Researcher: The target is a bacterial thioesterase: MMDGYYAVAFSAGVDAFMDRVGLDTAYRARSHGTIYTAEMHIVYLRELKAGDPLRLTGQLLGYDPKRIHLFIALHHDAENFLAATAELMLLHINQDERRVAPLPPDILTSLERLSEAHAQLPMPPQVGRKISLTR

The starting binder is a nanobody, numbered sequentially along its chain: EVQLAESGGGLVEPGGSLRLSCAASGRASRIYVMGWGRQAPGKQRELVATIADTGEIHYVDSVKGRFTISRDNAKNTVYLQMNSLKPEDTAVYYCNALYAEFPFILIYSWGQGTQVTVSS

Structure prediction before any mutation:
């Protein structure tokens, strides 16, 4: 499996999350705010091949006024196995000032509602996983 | 669910050109990425080119400078202009799309393919 294939999928997953919470293309155009990926940790669990149908889902792990902690799961859609995961720290950036900036209140309200909806989901075992020989 | 319909394949001589198109139909709130893969006889399928709805493009090295991907977001249609075709470009070409079916649920699916044959 080519690494570019995973990168395209996870990038679209972040875009879909941003759409869900109101950080869409229109928001970025009018506010000059955007999301920067500060950290991404990918775990590869099973091989995917070009041609495989895929399904991505997202889980909000946490947030504060400037940062979003996101988890994305990548499944083979037909065989229904978990193929890879991404754990991300996202920063809200004011592009004009090139600085971390607080999220606006309507976005924070959307994140609060999503956080409440996701509160009952189990913590994925890949979250916080460090590279180690003792797995 | 989104359906993908490829067209434009055929037989062409080396050095020739073909233009593939693929229309996406069905329900999607946003189609984030459209693209093309190909599968030659006896080989694994490989990605060829992708284009995001925001305009970001990627090509595999073997086609850079010869193939051009473009996209009409209003028609949910992706195109692959293939110039300077070589026998090694002979393959079934498959359209693909990564789209939102529901909030936080993205599907990446493939079309049925169109045959491209480059021979004298």

How does it sit?

Modeller: Its CDR3 runs along a target strand, making backbone hydrogen bonds to Leu54, Leu56 and Gly58. CDR1 lies against the target's helical surface from Val8 to Asp19, and the framework meets the target loop around Gly51. Every structure and binding effect here comes from computation, not experiment.

Researcher: In CDR1, Val33 packs against target Val8. Would you expect Val33Gln to loosen the binder's hold?

Modeller: Yes, the predicted hold is far looser, and no reliable pose emerges. A longer, polar side chain probably suits this small hydrophobic contact poorly.

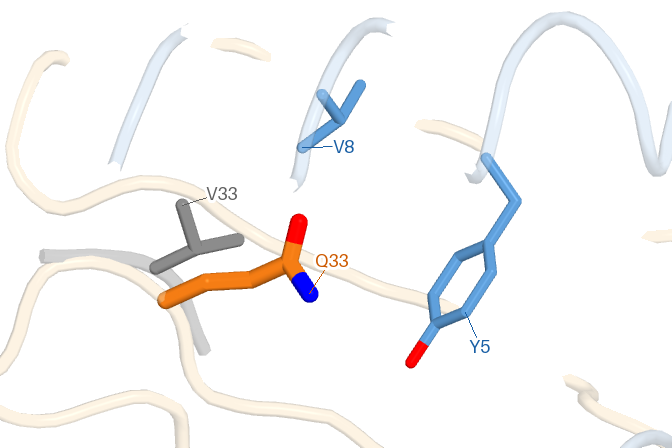
Val33Gln near target Tyr5 and Val8, with the old side chain gray, the new one orange and target residues blue. Throughout, dashed lines are the polar contacts of just the one model drawn; the text goes by what most predictions agree on, which may be fewer bonds.

Researcher: The binder's Tyr32 covers target Ala12, Asp15, Ala16 and Asp19, and hydrogen-bonds to Asp19. Does Tyr32Asn do anything to binding?

Modeller: Yes, it greatly weakens predicted binding and leaves the pose uncertain. Asparagine may be too short and polar to cover the alanines.

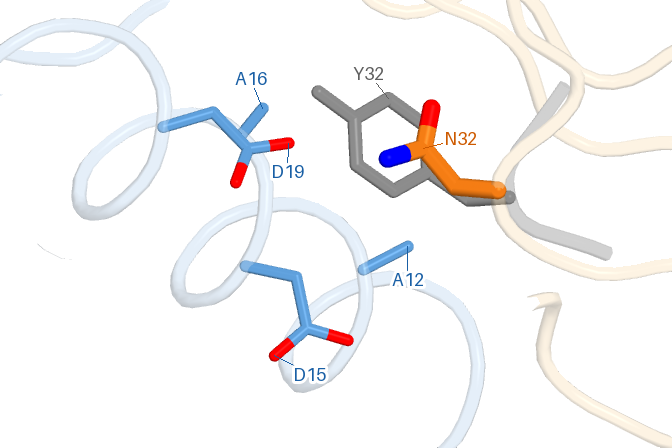
Tyr32Asn with target Ala12, Asp15, Ala16 and Asp19.

Researcher: CDR1's Arg30 forms a salt bridge with target Asp19, though it also lies near target Arg28. Does Arg30Asn strengthen binding?

Modeller: No, computed binding gets much weaker. Asparagine only grazes Asp19, and the binder's Tyr32 loses target Ala12. The salt bridge seems to outweigh any repulsion from Arg28.

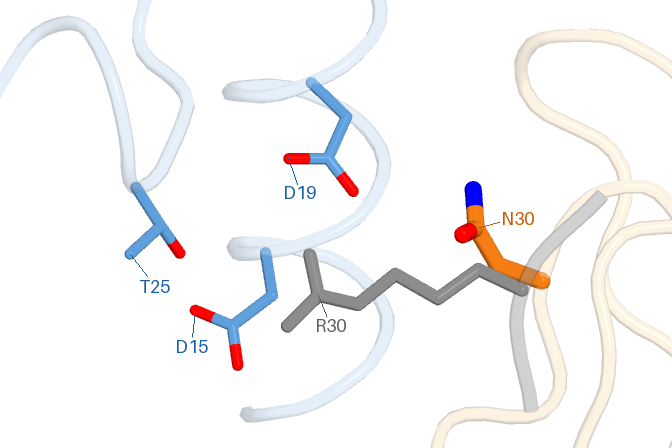
Arg30Asn with target Asp15, Asp19 and Thr25.

Researcher: In CDR3, Phe104 contacts target Phe17, Gly58, Leu70, Leu114 and His118. Would you expect Phe104Leu to loosen the hold?

Modeller: No, it is predicted to tighten it, and this becomes the parent sequence. Leucine packs against target Phe17, Arg20 and Leu114 and keeps the backbone bond to Gly58. It may fit this hydrophobic patch more easily, though the contacts alone don't explain the gain.

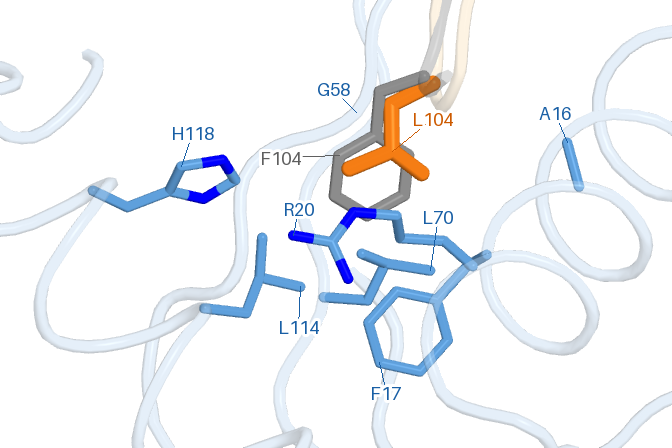
Phe104Leu with target Phe17, Arg20, Gly58, Leu70, Leu114 and His118.

Researcher: The binder's neighbouring Pro103 rests against target Arg20. Does Pro103Asp do anything at all?

Modeller: Not really, it's about neutral in the prediction, so the parent sequence stays. Aspartate forms a salt bridge with Arg20, but the cost of shedding water may cancel the benefit.

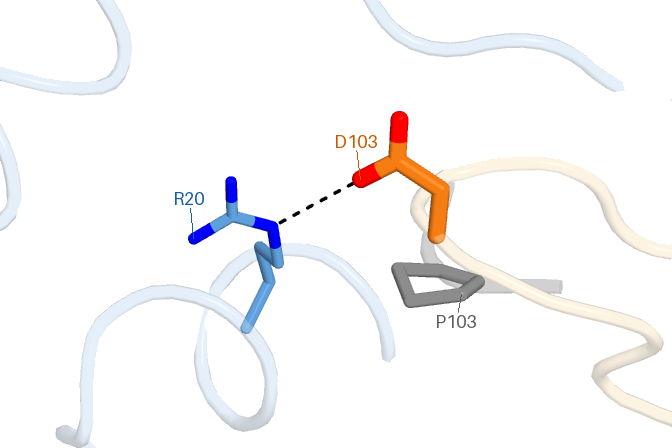
Pro103Asp with target Arg20.

Researcher: Does Tyr32Thr strengthen binding, replacing the ring over target Ala12, Asp15 and Ala16?

Modeller: No, modelled binding is far weaker, with no dependable pose. Threonine has a hydroxyl too, but probably lacks the reach to cover this helix.

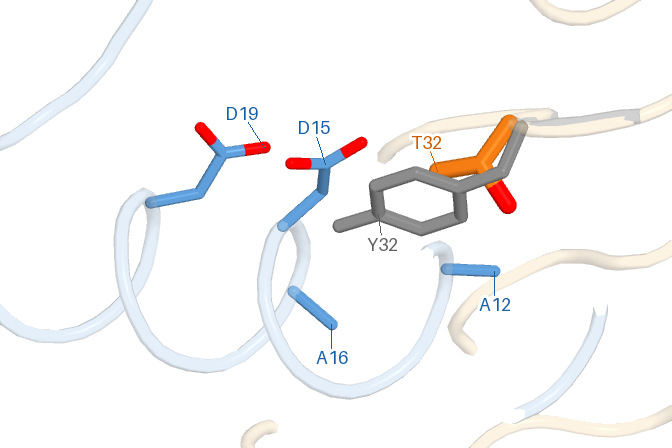
Tyr32Thr with target Ala12, Asp15, Ala16 and Asp19.

Researcher: CDR3's Leu106 touches target Ala12, Ala16 and Leu56, and bonds to Leu56's backbone. Would you expect Leu106Ala to loosen the hold?

Modeller: Yes, the prediction is much looser and the placement unreliable. Alanine could still make the backbone bond, so the likely loss is hydrophobic bulk between the target's helix and strand.

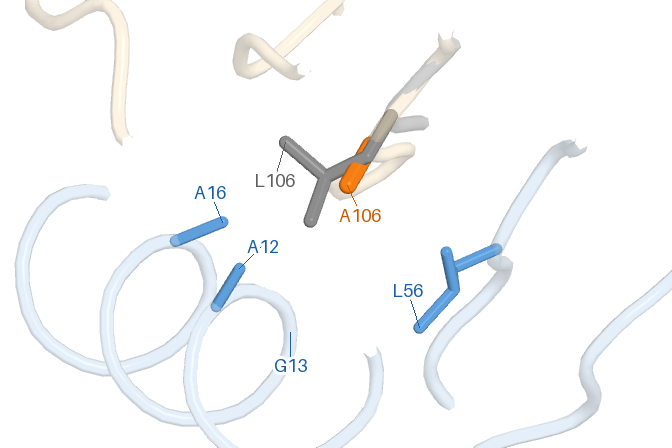
Leu106Ala with target Ala12, Gly13, Ala16 and Leu56.

Researcher: Do Tyr32Val and Val33Leu together do anything? The old residues cover target Ala12, Asp15 and Ala16, and Val8, respectively.

Modeller: Yes, they sharply weaken predicted binding, and no convincing pose remains. Hydrophobic character alone evidently isn't enough, but neither mutation can be singled out.

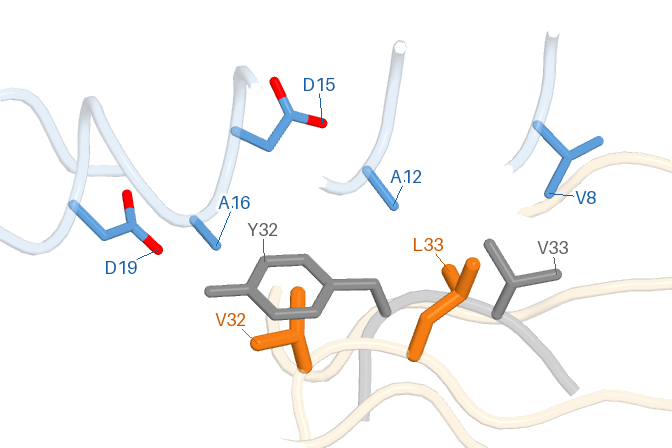
Tyr32Val and Val33Leu with target Val8, Ala12, Asp15, Ala16 and Asp19.

Researcher: Does Arg30Tyr strengthen binding, putting a ring where arginine pairs with target Asp19?

Modeller: No, computed binding is far weaker and the pose is in doubt. Tyrosine, like asparagine, is uncharged, which suggests this acidic spot needs a positive partner.

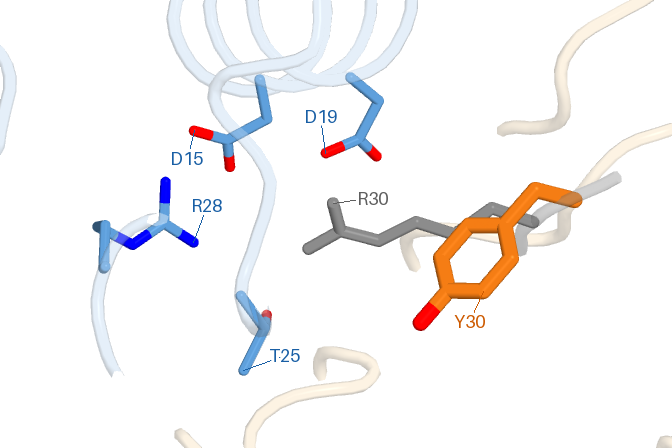
Arg30Tyr with target Asp15, Asp19, Thr25 and Arg28.

Researcher: The binder's Leu104 packs against target Phe17, Arg20 and Leu114, while Ile105 brushes target Arg55, Leu56 and Thr57. Would you expect Leu104Arg with Ile105Arg to loosen the hold?

Modeller: Yes, the modelled hold loosens greatly. The new arginines lie against target Arg20 and Arg55, respectively. Position 104 loses its hydrophobic partners and backbone bond, and framework Trp110 loses target Ala50. Repulsion and lost packing probably both contribute, though the mutations' shares are unknown.

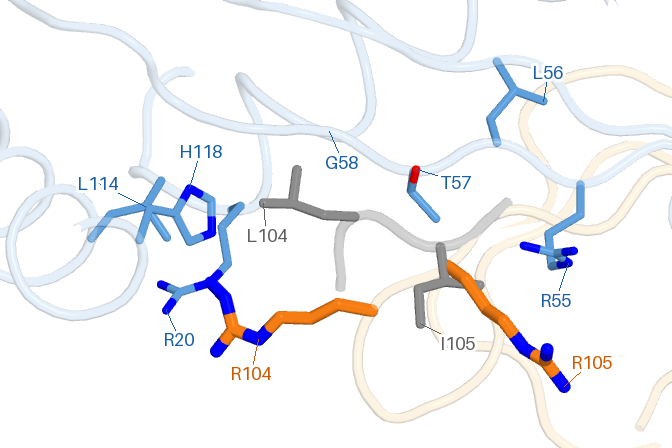
Leu104Arg and Ile105Arg with target Arg20, Arg55, Gly58 and Leu114.

Researcher: CDR2's His58 has no consistent target contact, and Pro103 still rests on target Arg20. Does His58Leu with Pro103Asp do anything?

Modeller: Yes, the pair strengthens predicted binding, and both enter the parent sequence. The binder's Asp103 pairs with Arg20, and its Leu58 lightly touches target Gly4, Tyr5 and Val8. Its Leu98 gains target Ala9, while Leu106 loses its packing on target Leu56. Since Pro103Asp alone is neutral, the leucine's nonpolar contact plausibly helps, either by itself or together with the aspartate.

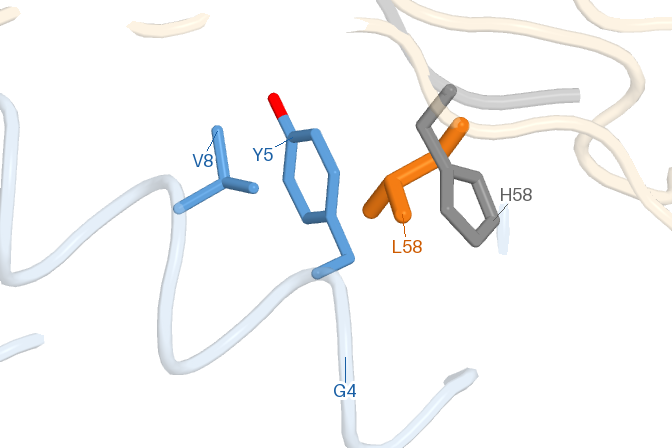
His58Leu with target Gly4, Tyr5 and Val8.

Researcher: In this parent sequence, Tyr32 still covers target Ala12, Asp15 and Ala16 and bonds to Asp19. Does Tyr32Asn strengthen binding here?

Modeller: No, it is again predicted to be much weaker, without a trustworthy pose. The gains elsewhere apparently can't make up for uncovering the helix.

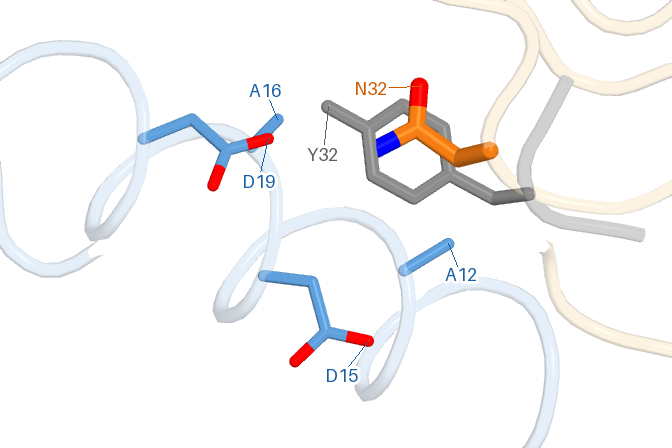
Tyr32Asn with target Ala12, Asp15, Ala16 and Asp19.

Researcher: Would you expect Tyr32Ser, at those same contacts, to loosen the hold?

Modeller: Yes, the computed hold is far looser and the pose unsettled. Serine is smaller still, which fits the idea that this position needs reach.

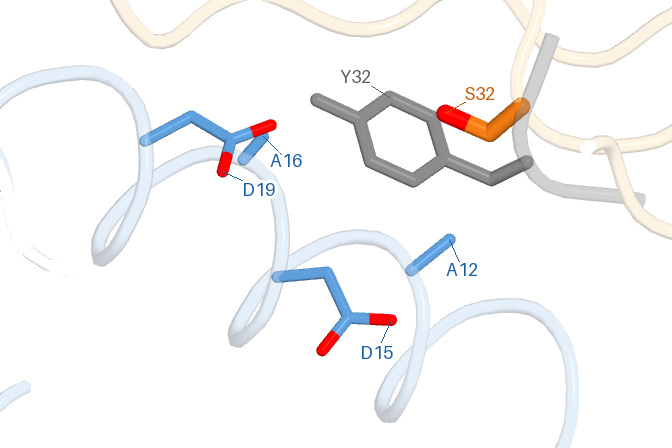
Tyr32Ser with target Ala12, Asp15, Ala16 and Asp19.

Researcher: CDR3's Tyr108 packs against target Tyr5 and Leu54, and bonds to Leu54's backbone. Does Tyr108Leu do anything?

Modeller: Yes, it strengthens predicted binding and joins the parent sequence. Leucine keeps both interactions with Leu54, and the binder's Leu106 packs against target Leu56 again. However, framework Leu47 and Trp110 lose target Ala50, and Trp110 loses its hydrogen bond to target Asp52. Perhaps the smaller side chain lets CDR3 settle better along the strand.

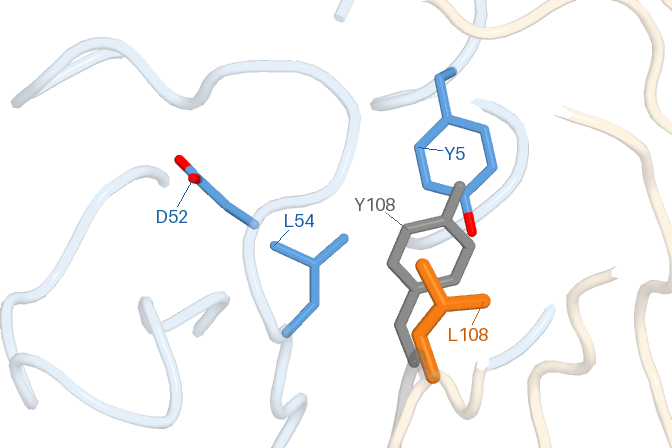
Tyr108Leu with target Tyr5, Asp52 and Leu54.

Researcher: Does Tyr32Met strengthen binding, replacing the ring that covers target Ala12, Asp15 and Ala16 and bonds to Asp19?

Modeller: No, modelled binding stays about the same, so the parent sequence keeps tyrosine. Methionine covers the same residues without the hydrogen bond, while the binder's Leu47, Leu106 and Leu108 pick up target Ala50, Gly13 and Tyr5, respectively. A long, largely nonpolar side chain seems to matter more than that bond.

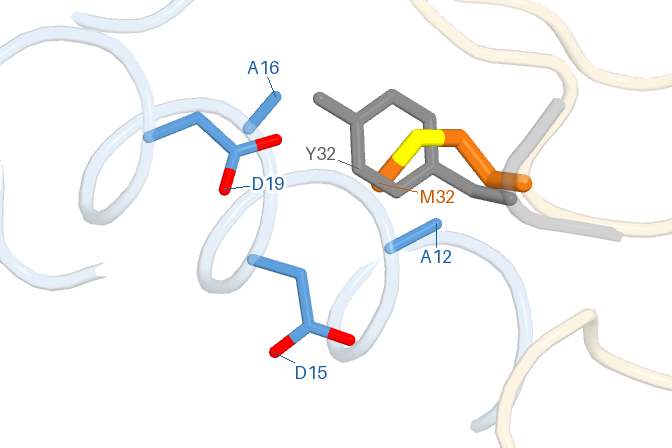
Tyr32Met with target Ala12, Asp15, Ala16 and Asp19.

Researcher: CDR3's Leu98 sits on target Ala9 and Ala12. Would you expect Leu98Thr to loosen the hold?

Modeller: Yes, the predicted hold loosens, so leucine stays. Threonine only skims Ala12, probably being too short and polar for this patch. The binder's Leu47, Val60 and Leu108 gain target Ala50, Met2 and Tyr5, respectively, without making up the loss.

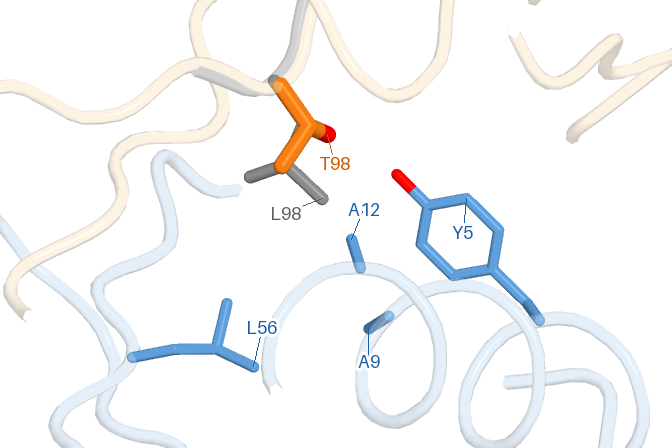
Leu98Thr with target Tyr5, Ala9, Ala12 and Leu56.

Researcher: Which design comes out best across the rounds?

Modeller: The one carrying His58Leu, Pro103Asp, Phe104Leu and Tyr108Leu. It is predicted to bind far better than the start, with a confidently modelled interface: EVQLAESGGGLVEPGGSLRLSCAASGRASRIYVMGWGRQAPGKQRELVATIADTGEILYVDSVKGRFTISRDNAKNTVYLQMNSLKPEDTAVYYCNALYAEFDLILILSWGQGTQVTVSS

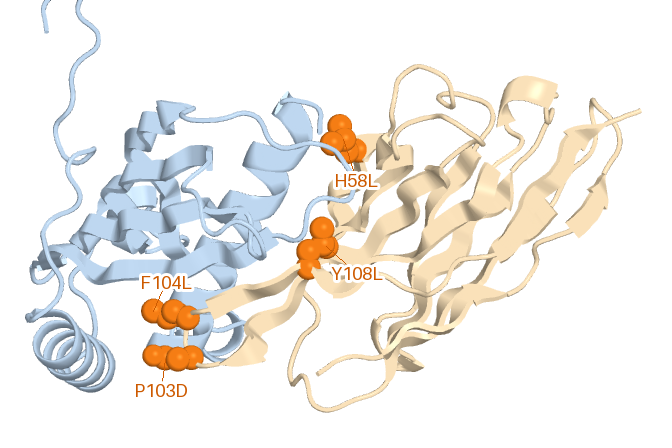
The final complex, with the target pale blue, the binder pale orange and the side chains that differ from the start as orange spheres.

Researcher: What does this target want from a binder?

Modeller: The predictions favor a CDR3 paired with the target strand through the backbone of binder positions 104, 106 and 108. Leucine suits all three, outdoing the aromatic residues at 104 and 108. The target's alanine-rich helix wants nonpolar cover from leucines at binder positions 98 and 106 and tyrosine or methionine at 32, with valine at 33 against target Val8.

They also favor arginine at binder position 30, which pairs with target Asp15 and Asp19 in the final design, and leucine at 58 combined with aspartate at 103. They argue against short side chains at 32, 98 and 106, glutamine at 33, losing the charge at 30, and placing arginines together opposite target Arg20 and Arg55.